# Reading the interface of a ZapA minibinder

Our starting design is a 94-residue minibinder that sits against the cell division protein ZapA from Oscillospiraceae. Its fourth strand pairs with a target strand, and its two helices lie across a largely nonpolar, mostly helical surface.

Target sequence: MANKLQVKICGQEYTLVSDDSREYMLEMADYVDRKMVAVKNQNNRLSTSMAAILVALNVADDMKHAEAKAKEALNSQAAEIALLKKKLDESAKKLAELQTNLSGTAGAPRQQPRQGSKK

Starting binder: PPPPPSLRLVLRLDDDETDIELVIDIVRDDREITVDVRVRDRAKGETRVLEIQAKASEKQSAADVAAVLLVLAVPAAKDDDERRLLLLAMLRAV

In silico complex, binder last:
């Protein structure tokens, strides 16, 4: 069901019809309004069409930078996970060594767990 | 330019892994301007539609209103390929 929403951009009312949530469309309209106002305040002789093009380029640039930043964060998280996995493996080996050193008083060796083969 | 009765822009990006078609319809009825943006991801068989309407004031041209409506569609682009097509369409419309 399409949502119908009225917003104001540079003092003009627009009707938006979209499947996106009203909250999302309000945020986008406000975002575009702020950029349009800023551009026209810096150069009050710009036509609305030229201001719109400049804002569209700026928005596209913002989205590209945000995507690059998100990719870098994901790569950094992946590297951190790999490091933590290595440290966990090292700790597991140290625990096994300590258990072996203590087993001289523990009695018979443990049976292997009856787990199925791992995939 | 004078306000046209309608304008359709069709742009396509057909690349190794990408098959995206962007269709923009701009329709004028008196002072009411409607912009319909359709993004078809043909590789995935998905279509997204954004429709935006506005009434041009006495001081605004239909082109100015259409330009603002198109800039509102930019955040709806989900990746860089869609953004490129949309920006190209805007430059051709203006």

Everything we will see is computed rather than measured: the structures are models, and each verdict on binding is a prediction drawn from them. Mutations always refer to the binder, and each variant is built on the current lead and compared with it.

## 1. A54L/D64E

Ala54, on the pairing strand, rests against the target's Tyr14. Asp64, in the first helix, touches the target's Thr48 and hydrogen-bonds to Ser49. The variant ranks lower, with no reliable placement on the target. Either larger side chain could upset a close fit.

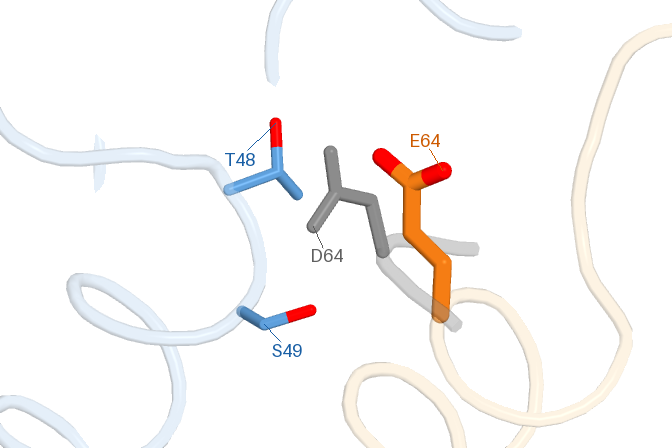
D64E beside the target's Thr48 and Ser49, with the old side chain gray, the new one orange and target residues blue. Only one of the repeated predictions is pictured each time, with dashes for its possible hydrogen bonds; a bond that most other predictions lack is treated as absent in the text.

## 2. L50I/Q60L

Leu50, on the strand, touches the target's Ser18, while Gln60, in a loop, lies against its Gln12. These mutations are predicted to be deleterious, and the binding mode becomes uncertain. Leucine cannot hydrogen-bond through its side chain, which may matter beside a glutamine.

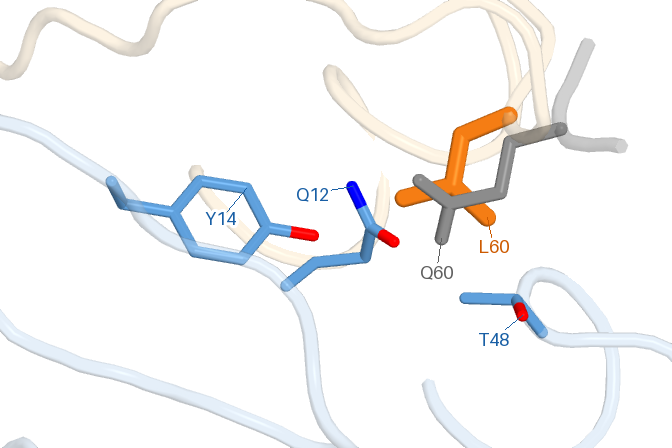
Q60L with the target's Gln12, Tyr14 and Thr48.

## 3. S57D/M90E

The loop residue Ser57 grazes the target's Gln12, and Met90, in the second helix, covers its Ala56. The pair is predicted to be damaging, leaving no dependable pose. Burying a charge against alanine is one plausible cost.

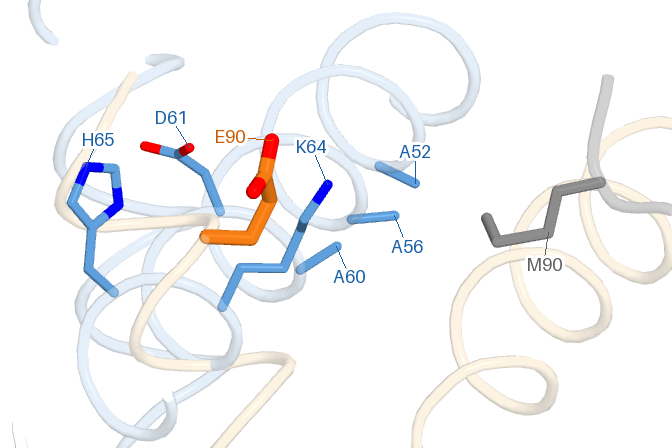
M90E, overlaid on the earlier pose, near the target's Ala52, Ala56 and Ala60.

## 4. D80P

Asp80 begins the second helix and forms a salt bridge with the target's Lys64. Proline here ranks higher and gives us a new lead. It only brushes the target's Glu67, the bridge is gone, and the binder's Arg83 loses contact with the target's Ala60. The contacts do not explain the gain, though proline often suits the start of a helix.

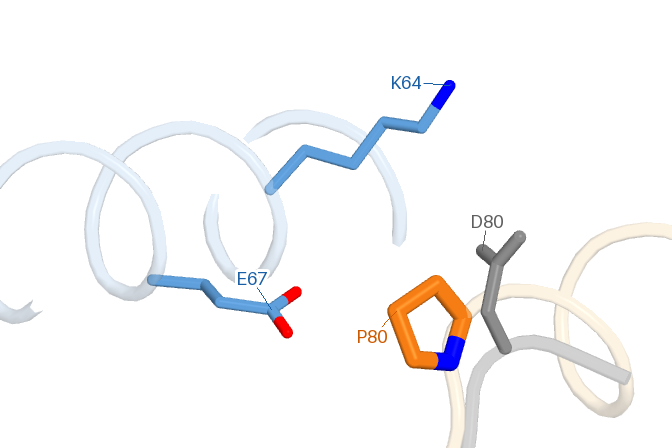
D80P with the target's Lys64 and Glu67.

## 5. I52T/D64E

Ile52 is a nonpolar strand residue, seen at the start against the target's Leu16, and Asp64 bonds to the target's Ser49. This variant ranks far lower and cannot be placed with confidence. Both variants carrying Glu64 fall behind, suggesting that aspartate's shorter reach matters, but neither tests it alone.

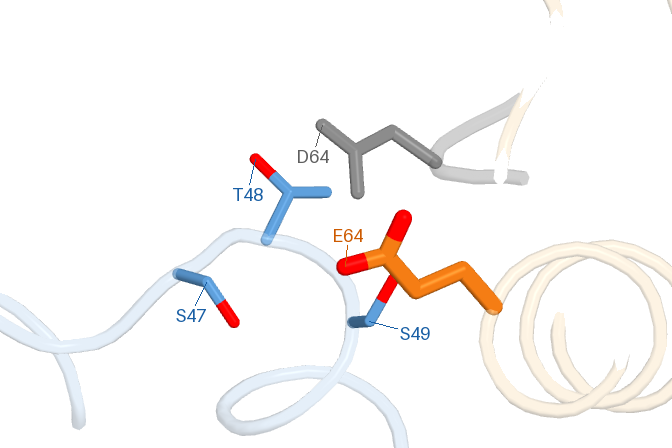
D64E, overlaid on the earlier pose, with the target's Ser47, Thr48 and Ser49.

## 6. V68N

Val68, in the first helix, nestles against the target's Ile9 and Tyr14. Asparagine is predicted to be strongly deleterious, and no convincing complex emerges. Here we can blame a single mutation: the amide probably gives up water without finding partners in this greasy site.

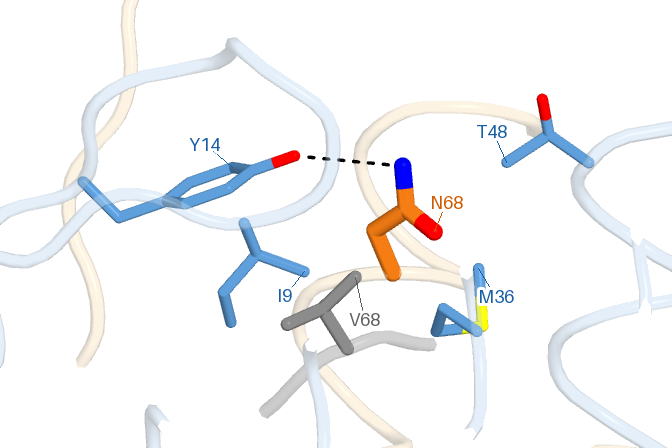
V68N among the target's Ile9, Tyr14, Met36 and Thr48.

## 7. A77L/M90K

Ala77, in the loop between the helices, skims the target's Met63, and Met90 lies on its Ala56. Together the mutations are predicted to be highly damaging, and the pose is unresolved. Lysine may bring charge to a nonpolar patch, or leucine may crowd the loop.

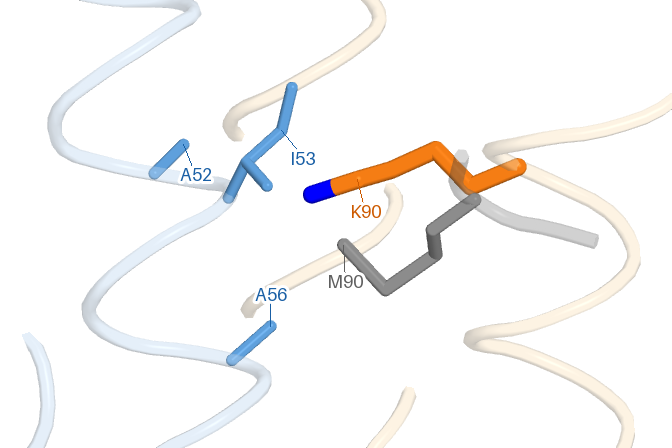
M90K with the target's Ala52, Ile53 and Ala56.

## 8. P80E/M90Q

Pro80 has only a glancing contact with the target's Glu67, while Met90 meets its Ala56. The result ranks far lower, without a trustworthy pose. Even an uncharged polar group may be unwelcome at position 90, although losing the helpful proline confounds that reading.

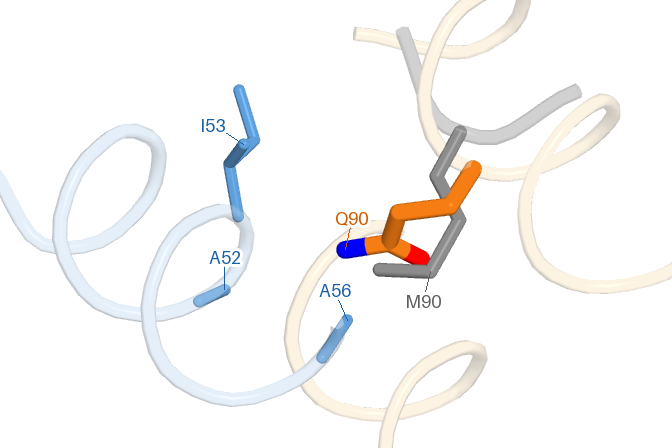
M90Q with the target's Ala52, Ile53 and Ala56.

## 9. Q60R/V65A

Gln60 leans on the target's Gln12, and Val65, in the first helix, just reaches its Tyr14. This combination is predicted to be beneficial and becomes the current lead.

Arg60 hydrogen-bonds to the target's Gln12 and Glu13 backbone, while Ala65 stays marginal. Elsewhere, the binder's Ile52, Ala76 and Val94 gain contact with the target's Tyr14, Met28 and Ser49, respectively, and Val74 leaves the target's Ala56. Arginine's long reach and hydrogen-bond donors are a likely explanation, but the alanine may share the credit.

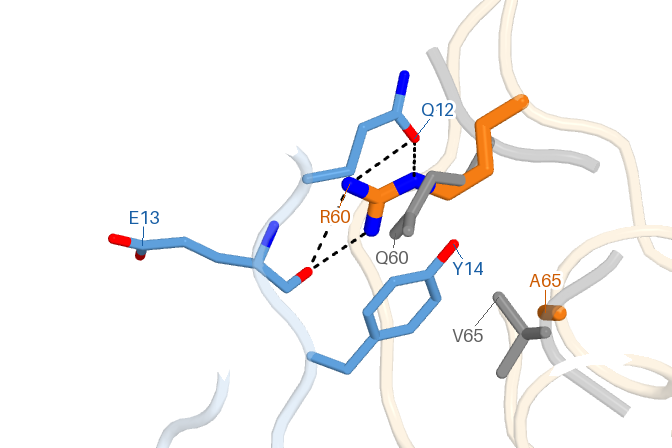
Q60R/V65A with the target's Gln12, Glu13 and Tyr14.

## 10. Q53L/V71I

Gln53 pairs backbone to backbone with the target's Thr15. Val71, in the first helix, sits among the target's Val32, Ala52, Val55 and Ala56. The variant ranks far lower, and its docking is uncertain. Leucine could still make the backbone bond, so overfilling the pocket with isoleucine is a reasonable, unproven suspicion.

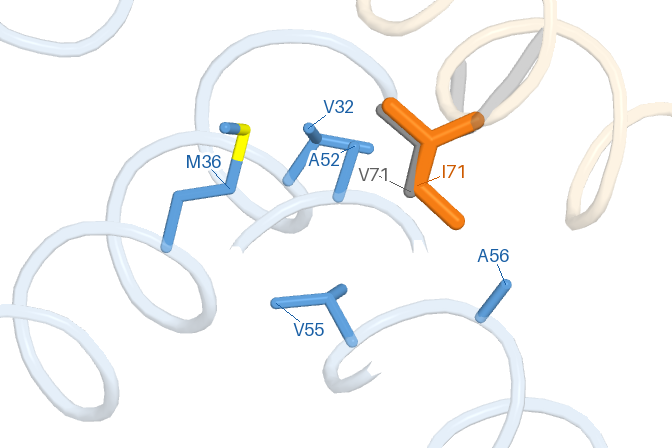
V71I among the target's Val32, Met36, Ala52, Val55 and Ala56.

## 11. L50E/I52N

Along the strand, Leu50 meets the target's Ser18 and Ile52 its Tyr14. Replacing both is predicted to be severely damaging, with no well-defined complex. Strand pairing may need these nonpolar side chains to support it.

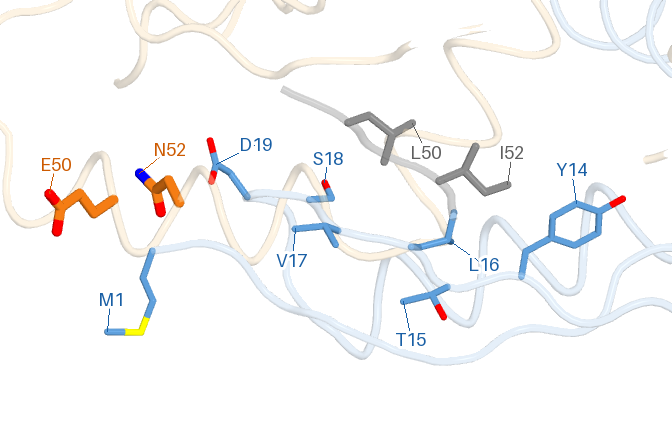
L50E/I52N, overlaid on the earlier pose, along the target's Tyr14 to Asp19.

## 12. A63G/L87F

Ala63, in the first helix, lightly touches the target's Ser49. Leu87, in the second, fits against its Ala56 and Leu57. This variant ranks far lower and lacks a reliable pose. Glycine could loosen its helix, and phenylalanine could be too bulky.

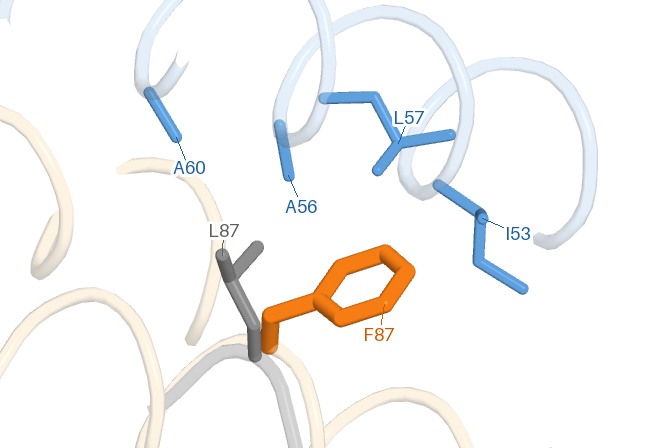
L87F with the target's Ile53, Ala56, Leu57 and Ala60.

## 13. P75V/D79N

Pro75, late in the first helix, touches the target's Met28 and Val59, and its backbone hydrogen-bonds to the target's Tyr24. Asp79, in the following loop, has no lasting contact. The pair is predicted to be advantageous, and we carry it forward.

Val75 loses the hydrogen bond but keeps that packing and adds the target's Tyr31, while Asn79 remains off the interface. The binder's Gln53, Val74 and Arg83 gain packing on the target's Thr15, Ala56 and Ala60, respectively, as Val71, Leu72 and Val74 shed other contacts. Valine may fill the site better or regularize the helix, though its effect is not isolated.

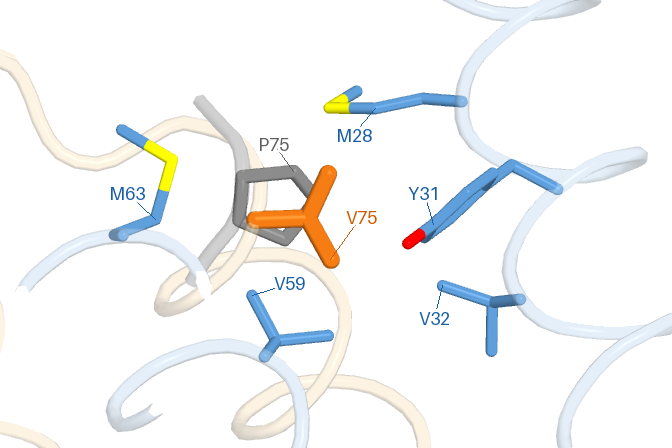
P75V among the target's Met28, Tyr31, Val32, Val59 and Met63.

## 14. R48K

Arg48 lies on the pairing strand without steadily touching the target. Lysine here is predicted to be strongly deleterious. It makes no stable contact either, but packing shifts: the target's Leu16 trades the binder's Leu50 for Ile52, and the binder's Leu72 moves from the target's Met28 to Ile9. These shifts do not readily explain so large a drop.

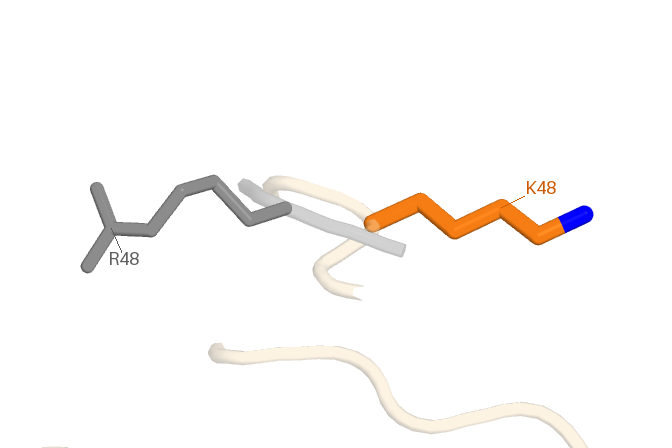
R48K, with no target residue close enough to draw.

## 15. Q53E/A76M

Gln53 pairs with and rests on the target's Thr15, and Ala76, ending the first helix, grazes its Tyr24 and Met28. The mutations are predicted to be neutral, so the current lead stays. Glu53 keeps the backbone bond and forms a salt bridge with the target's Lys4, while Met76 reaches the target's Asp20, Tyr24 and Met28. Perhaps these additions only repay the cost of immobilizing flexible side chains.

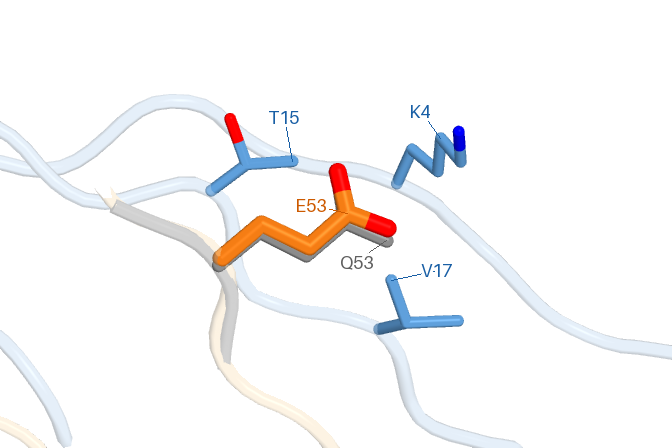
Q53E with the target's Lys4, Thr15 and Val17.

## 16. A56V/R84E

Neither the binder's Ala56, in a loop, nor Arg84, in the second helix, holds a contact with the target. The variant ranks far lower. The new residues also stay clear, and the modest packing changes elsewhere offer no explanation. An effect on the binder's own fold or charge is possible.

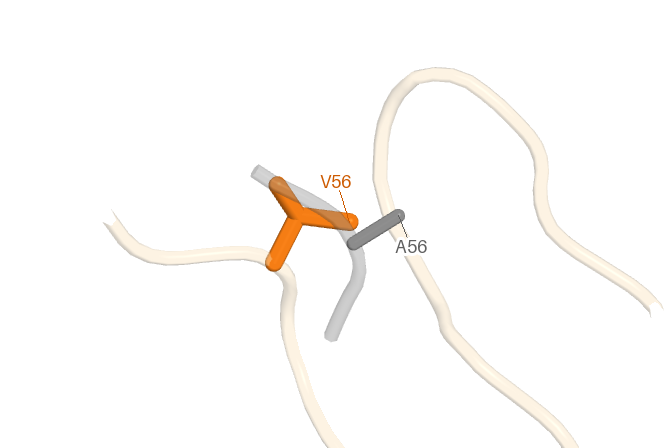
A56V, with no target residue near enough to show.

## 17. D41V/I52F

Asp41, on the third strand, has no steady target partner, while Ile52 lies against the target's Tyr14. This pair ranks lower. Val41 stays off the interface, and Phe52 meets the target's Leu16 and Met25 instead. The binder's Arg48 gains a salt bridge to the target's Asp20, but Leu50 and Gln53 lose packing and Arg60 loses its bond to the target's Gln12. The ring may be displacing its neighbors.

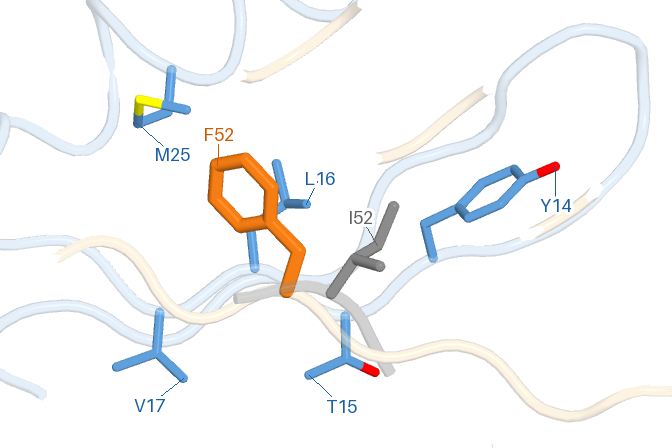
I52F with the target's Tyr14, Leu16 and Met25.

## 18. L72R/V94S

Leu72, in the first helix, tucks against the target's Leu16, Met28 and Val32. The terminal Val94 touches its Ser49 and Ile53. The prediction is strongly damaging, with no credible pose. Arginine in a nonpolar pocket is the likelier cause, although serine also removes hydrophobic surface.

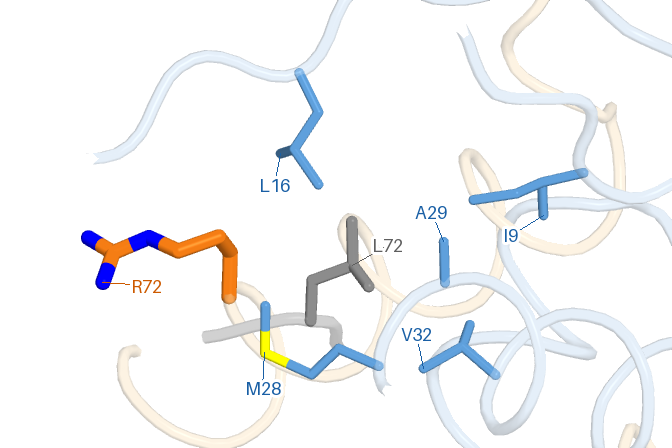
L72R, overlaid on the earlier pose, among the target's Ile9, Leu16, Met28, Ala29 and Val32.

## 19. M90Y

Met90 now spans the target's Ala52, Ile53 and Ala56. Tyrosine ranks far lower. It keeps those partners and even hydrogen-bonds to the backbone of the first two, but the binder's Val74 and Arg83 lose the target's Ala56 and Ala60, respectively, amid other shifts. The rigid, polar-tipped ring may seat the helices less well than flexible, nonpolar methionine.

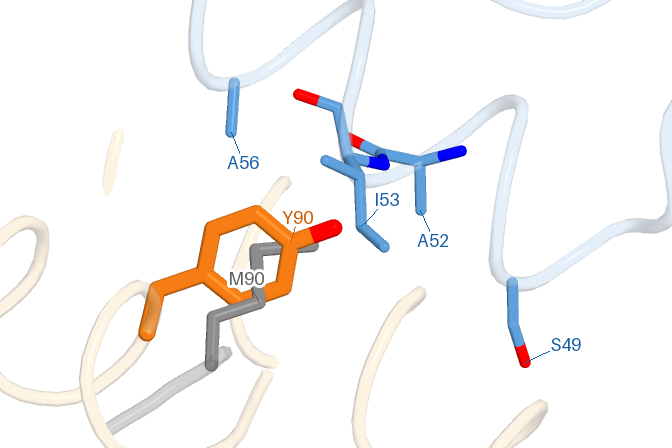
M90Y with the target's Ser49, Ala52, Ile53 and Ala56.

## What this target asks of a binder

The best design is variant 13, carrying Q60R/V65A/P75V/D79N/D80P. It ranks far higher than the start, and its modeled interface is confident.

Final binder: PPPPPSLRLVLRLDDDETDIELVIDIVRDDREITVDVRVRDRAKGETRVLEIQAKASEKRSAADAAAVLLVLAVVAAKNPDERRLLLLAMLRAV

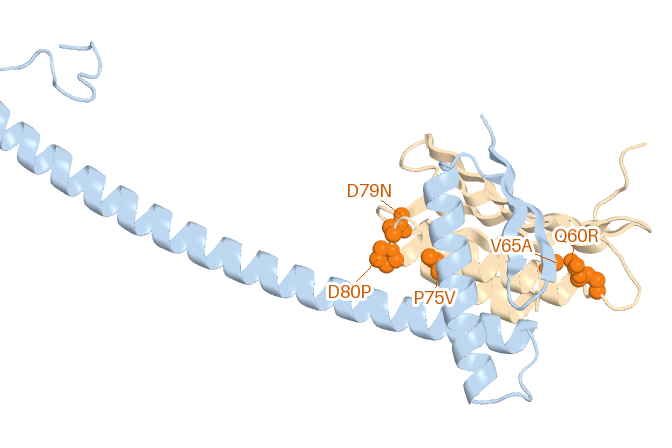
The final complex, with the target pale blue, the binder pale orange and the side chains that differ from the start as orange spheres.

The predictions favor a binder strand that pairs through Glu51 and Gln53 with the target's Val17 and Thr15, supported by nonpolar Leu50, Ile52 and small Ala54. Against the target's hydrophobic face they favor snug, nonaromatic side chains: the binder's Val68, Val71, Leu72, Val74, Val75, Leu87, Met90 and Val94. Around that core, the binder's Arg60 bonds to the target's Gln12 and Glu13, Asp64 to its Ser49, and Arg83 to its Glu67, while proline is preferred over aspartate at binder position 80.

They argue against polar or bulky replacements in the core, most directly Asn68 and Tyr90, since the other evidence comes from paired mutations. They also caution against assuming that an extra hydrogen bond or salt bridge will help, or that a binder residue without steady contacts, such as Arg48, is free to change.